Shaping a nanobody against HypC

The surface of bacterial HypC (hydrogenase isoenzymes formation protein) covered by this nanobody mixes strands and loops. The strands supply T21, E32, C34, H50, V53 and I55, and the loops add C2, A17, L18, T19, A36, F37, A51 and G52. Much of it is nonpolar, with a few polar groups and the acid of E32.

HypC sequence: MCLAVPGEIISISGEDALTRTGQVRYGGSVREACLAFVPEAAVGDYILVHAGVAISVLQEDAAQRTFRALEDLK

Starting nanobody: QVQLVESGGGSVQAGGSLRLSCAASGRTSSLLAMAWFRQAPGKERENVAVILLELGPTYYAESVKGRFTISRDNAKNTVYLQMNSLKPEDTAVYYCAAPEASDDPNFAEENFQYWGQGTQVTVSS

A model of the two together, with the target as the first chain:
């Protein structure tokens, strides 16, 4: 519920700000996420996703640290 | 089910301010976001602002950027719309809305399942 996971944007679609979406890769799976709240995000960026919505753009190093932290919660 | 109840509407002179409130009740733990829409007489309803409830990112329609601020209280079940520098064209019924949860959310109007009754805002010159 308060968990957010990093993913990599592999494509972006949608012309309106509120309907802007992207295909996001999380390791071996790809899922669509809303990009309305990260207008600065581009293909190749790492983003933090919560409940299908991208909430921030991460540096690659920060994405790796976030992924390790999530694994430690198992 | 979720119920949304708006309050705070009224009449003000151009240049004035109002603050709207939207209280959510019911099964609110599943709400991802809340939004404000408005409908002026003879116009289609339009999005004004959206806030993600857990984390706080916001979106604003271009026509209100810099003048309106959406926010939430610490309990996350009430959102506000602070409207400053009001203009006559801001006259409308303002609606609070929330989307149905989904795996692939977007915030187009048709994805908002829960709506309040609306509160009238009138800005006179």
């Amino acid at each position: 519920m308060c968990l957010a996971v990093p993913g990599e944007i592999i494509s972006i679609s949608g012309e309106d700000a509120l309907t802007r979406t992207g295909q996001v890769r999380y390791g071996g799976s790809v899922r669509e996420a809303c990009l309305a709240f990260v207008p600065e995000a581009a293909v190749g960026d790492y983003i933090l996703v919560h409940a299908g919505v991208a909430i921030s753009v991460l540096q690659e190093d920060a994405a790796q640290r976030t992924f390790r932290a999530l694994e430690d919660l198992k | 089910q979720v119920q949304l109840v708006e309050s705070g509407g009224g009449s003000v002179q151009a240049g004035g301010s109002l603050r709207l409130s939207c209280a959510a009740s019911g099964r609110t733990s599943s709400l991802l976001a809340m939004a404000w829409f408005r409908q002026a007489p003879g116009k289609e309803r339009e999005n004004v602002a959206v806030i993600l409830l857990e984390l706080g990112p916001t979106y604003y329609a271009e026509s209100v950027k810099g003048r309106f601020t959406i926010s939430r209280d610490n309990a996350k079940n009430t959102v506000y719309l602070q409207m400053n520098s009001l203009k006559p064209e801001d006259t409308a019924v303002y609606y609070c809305a929330a989307p149905e949860a989904s795996d692939d959310p977007n915030f187009a109007e048709e994805n908002f399942q829960y709506w309040g009754q609306g509160t009238q805002v009138t800005v006179s010159s």

All structures and outcomes here came from calculation, and none from experiment. Residues are numbered sequentially along each chain, not by an antibody scheme. Each variant was compared with the reference, the best design up to that point. The first reference was the starting nanobody, which had no reliably predicted binding pose.

1. P57→E, in the nanobody's CDR2, was disfavored by the calculation. Neither proline nor glutamate gave a dependable model of the complex, so contacts could not explain the drop. The starting design stayed as the reference.

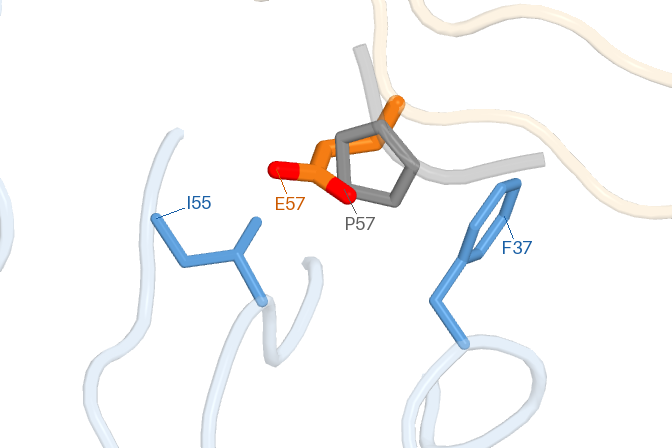
P57→E near target F37 and I55, with the old side chain in gray, the new one in orange and target residues in blue. Here and below, any dashes link polar atoms that lie close in one sampled model; the discussion ignores those that don't recur across predictions.

2. P57→Y made no real difference. With a large aromatic ring at this position, the nanobody's placement remained uncertain, and tyrosine was not kept.

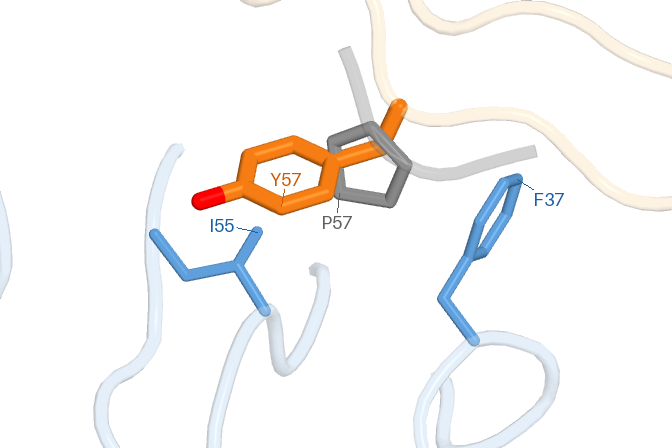
P57→Y near target F37 and I55.

3. P57→L was favored and became the reference. The complex now had a credible pose, in which L57 rested against target I55. A moderately sized aliphatic side chain probably suited this nonpolar spot better than a charge or an aromatic ring did.

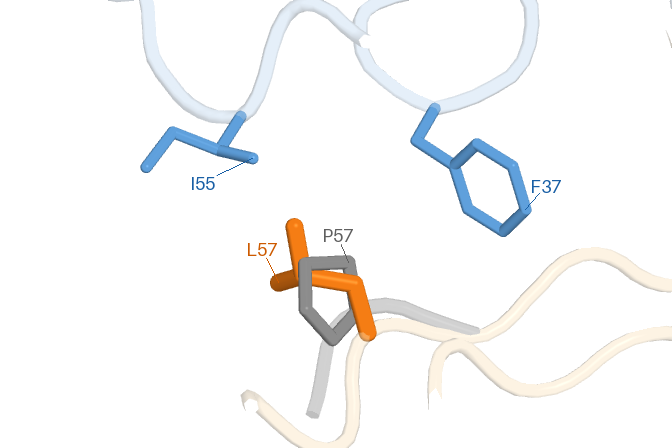
P57→L near target F37 and I55.

4. The CDR3 substitution N106→K was favored by the calculation and carried forward. Asparagine had only grazed target L18, T19, T21 and C34, whereas the longer, positive lysine formed a salt bridge with target E32. That pairing plausibly drove the gain, although the nanobody's D104 now also lay close to E32, acid beside acid.

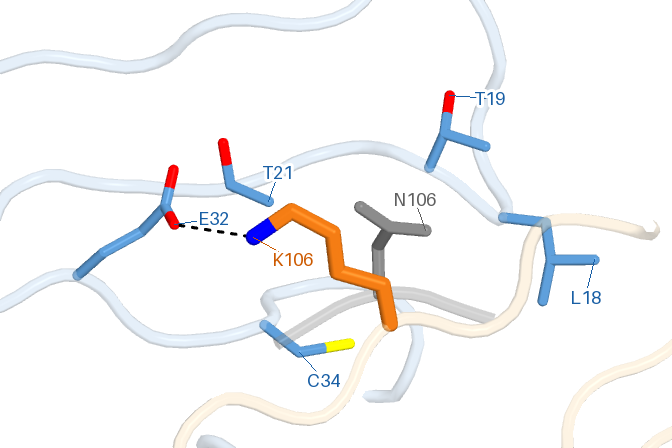
N106→K with target L18, T19, T21, E32 and C34.

5. L32→F/L55→P/L57→I/F107→I, spanning all three CDRs, was strongly disfavored and dropped. In the reference, L32 had brushed target V53, L55 had lain against I55, L57 against F37 and I55, and F107 against L18, C34, F37 and V53. Afterward the model no longer placed the nanobody with any certainty. This variant alone could not show which substitution was responsible.

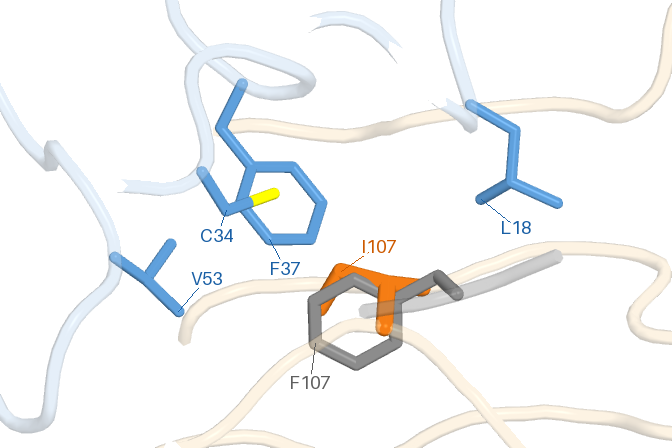
F107→I, one of the four substitutions, with target L18, C34, F37 and V53.

6. F107→I on its own was also heavily disfavored, leaving the reference unchanged. The phenyl ring in CDR3 had nestled among target L18, C34, F37 and V53, and with isoleucine the pose again became unreliable. Being hydrophobic was evidently not enough, and the patch seemed to need the ring's size and flat shape. This substitution could account for the previous result, though that did not clear the other three.

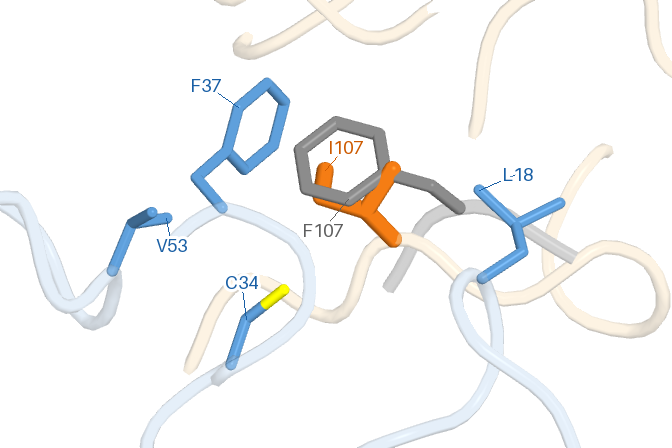
F107→I alone, with target L18, C34, F37 and V53.

7. D104→S in CDR3 left the calculation essentially unmoved and was not adopted. Serine removed the like charge beside target E32 but made only glancing contact with it. Simply taking away the acid appeared to be worth little.

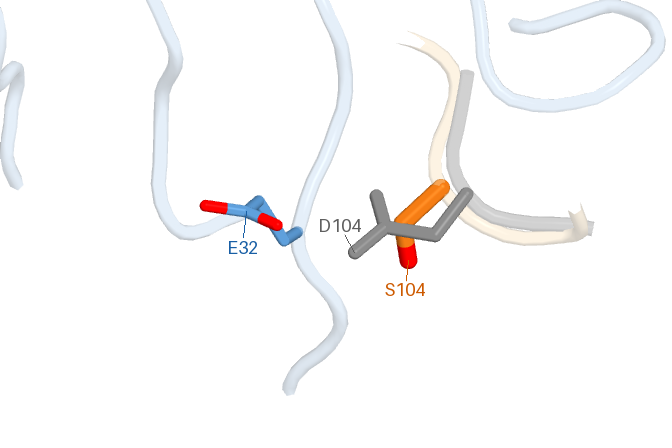
D104→S beside target E32.

8. The calculation disfavored A108→T, also in CDR3, so alanine stayed. It had lightly touched target T19, and threonine lightly touched both L18 and T19. These faint contacts did not explain the loss, though a branched side chain may have been awkward next to the nanobody's F107.

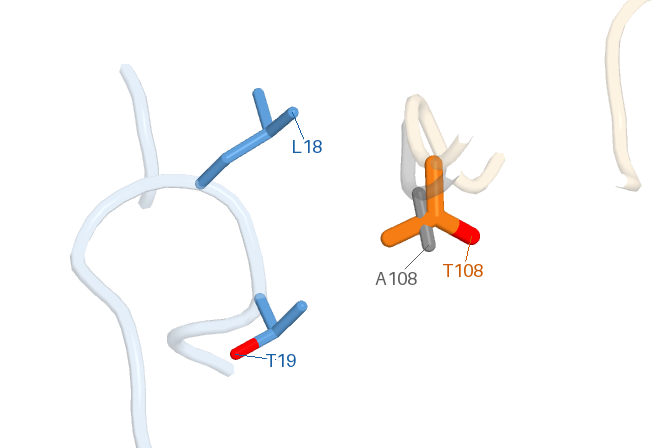
A108→T with target L18 and T19.

9. E54→T in CDR2 was disfavored and set aside. Glutamate had made a hydrogen bond to target H50, while the shorter threonine kept no consistent contact with HypC. The reach of glutamate and its ability to accept that bond were probably what mattered.

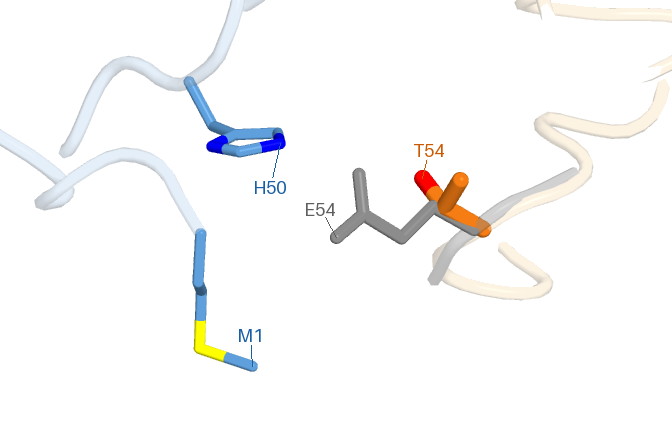
E54→T with target M1 and H50.

10. D104→N was favored, giving a new reference. Asparagine is close to aspartate in size, but its neutral amide can donate a hydrogen bond. Here it donated one to target E32 and also leaned against that residue. Since serine had changed little, the benefit likely came from making a real contact as well as shedding the charge.

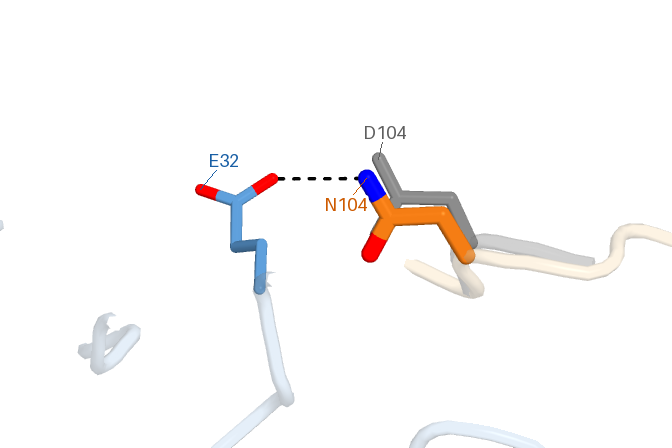
D104→N beside target E32.

11. P99→V/A101→Y/D103→N/A108→G, all in CDR3, was favored by the calculation, and the whole set was kept. Y101 reached target A51, where alanine had made no lasting contact. Position 99 stayed out of contact, position 103 still skimmed target G52, and G108 brushed L18 as well as the T19 that alanine had touched.

Other contacts shifted too. The nanobody's L55 settled against target H50 and its K106 against T19 and T21, while P105 left target A51. Both the N104 hydrogen bond and the K106 salt bridge to target E32 disappeared, so the design improved despite losing them. No single substitution could be credited.

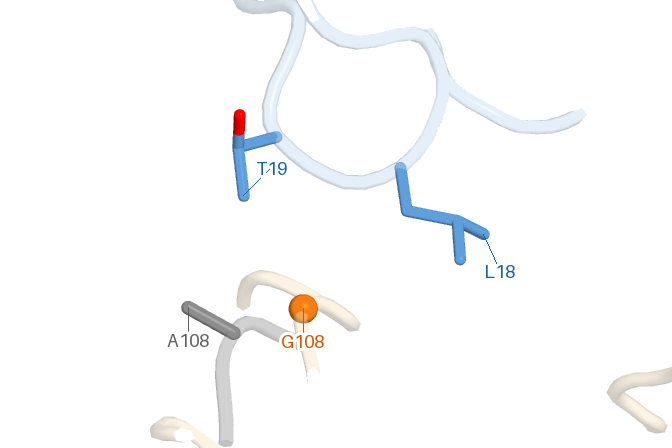
A108→G, one of the four substitutions, with target L18 and T19.

12. L57→I was neither favored nor disfavored, and leucine remained. In this reference L57 lay against target I55, and isoleucine touched both F37 and I55. The extra contact brought no clear gain, suggesting that either aliphatic shape would serve.

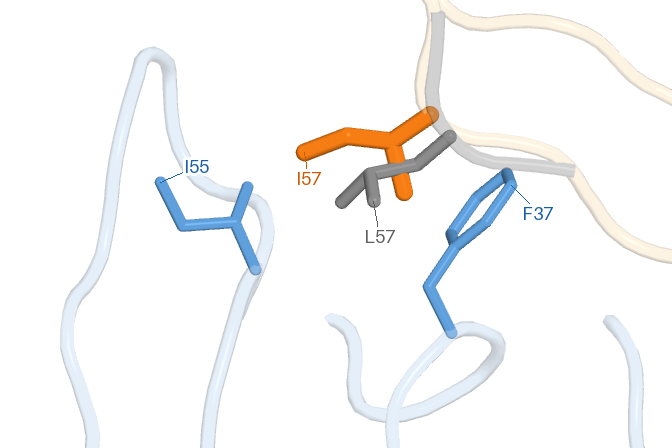
L57→I with target F37 and I55.

13. For E110→Q in CDR3, the outcome was about even, and the reference stood. Acid and amide alike made only marginal contact with target T19, so charge seemed unimportant at this edge of the interface.

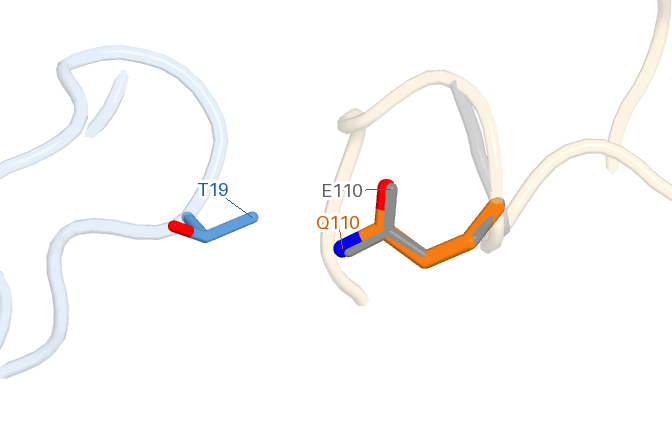
E110→Q near target T19.

14. L52→F in CDR2 was sharply disfavored and discarded. Leucine had sat against target F37, and phenylalanine kept that contact and added V53. The contacts alone did not account for so large a loss, but the ring may have been too bulky for the space.

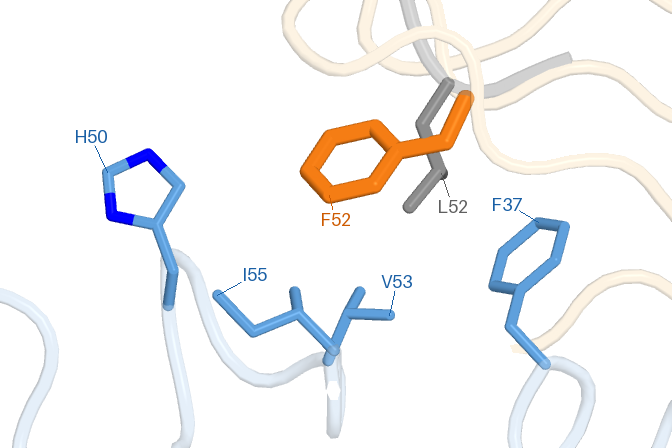
L52→F with target F37, H50, V53 and I55.

15. The calculation strongly disfavored P105→L in CDR3, and proline was retained. It had fitted against target G52 and V53. Leucine kept G52 but traded V53 for C34, and the nanobody's V50 picked up target L18. Proline's compact ring and restricted backbone may have held the loop in a shape that leucine could not maintain.

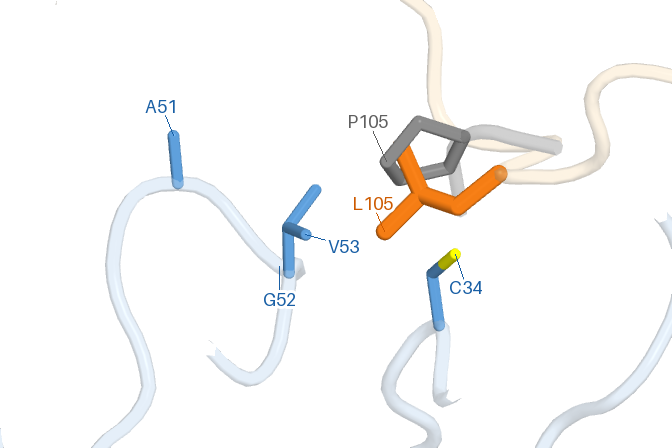
P105→L with target C34, A51, G52 and V53.

16. N104→K came out level with the reference and was not taken up. Like asparagine in this background, lysine rested against target E32, and it formed no salt bridge. Putting an opposite charge nearby did not by itself help.

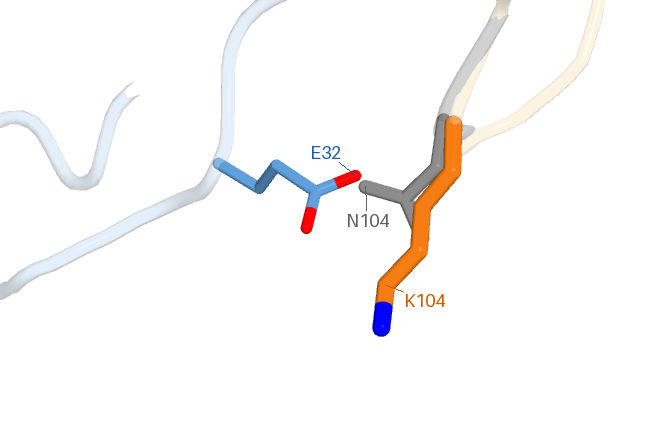
N104→K beside target E32.

The best design overall was variant 11, which carried P57→L/P99→V/A101→Y/D103→N/D104→N/N106→K/A108→G. The calculation favored it over the start by a wide margin, and its interface was predicted with confidence.

Final nanobody: QVQLVESGGGSVQAGGSLRLSCAASGRTSSLLAMAWFRQAPGKERENVAVILLELGLTYYAESVKGRFTISRDNAKNTVYLQMNSLKPEDTAVYYCAAVEYSNNPKFGEENFQYWGQGTQVTVSS

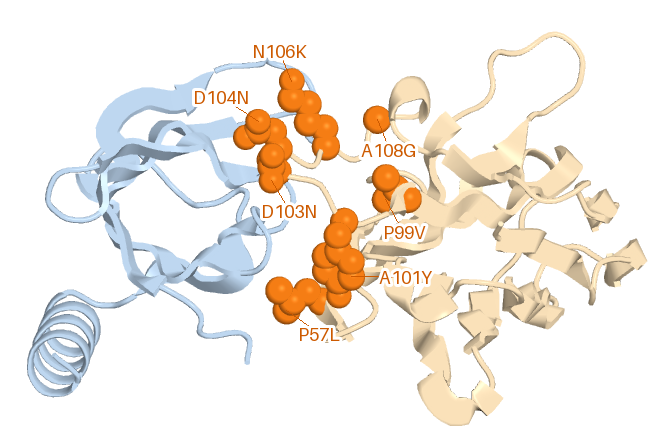
The final complex, with HypC in pale blue, the nanobody in pale orange and side chains that differ from the start as orange spheres.

Against HypC, the predictions favor a closely fitted, largely hydrophobic interface. At its center they favor phenylalanine at nanobody position 107, which lay among target L18, C34, F37 and V53 and made a backbone-to-backbone hydrogen bond with L18. They also favor proline at 105 against target G52 and V53, leucine at 52 against F37, leucine or isoleucine at 57 against I55, and glutamate at 54 to bond with H50.

Near target E32, the predictions favor asparagine or lysine at 104 and lysine at 106, although K106 ended up against target T19 and T21 without its salt bridge. The nanobody's V50, L55, Y59, Y101 and framework N47 completed the modelled interface, but none was tested alone. The changes to avoid, by these predictions, are swapping the ring at 107 for isoleucine, enlarging 52, replacing the proline at 105 with leucine, shortening 54, putting threonine at 108, and placing an acid at 57 or 104.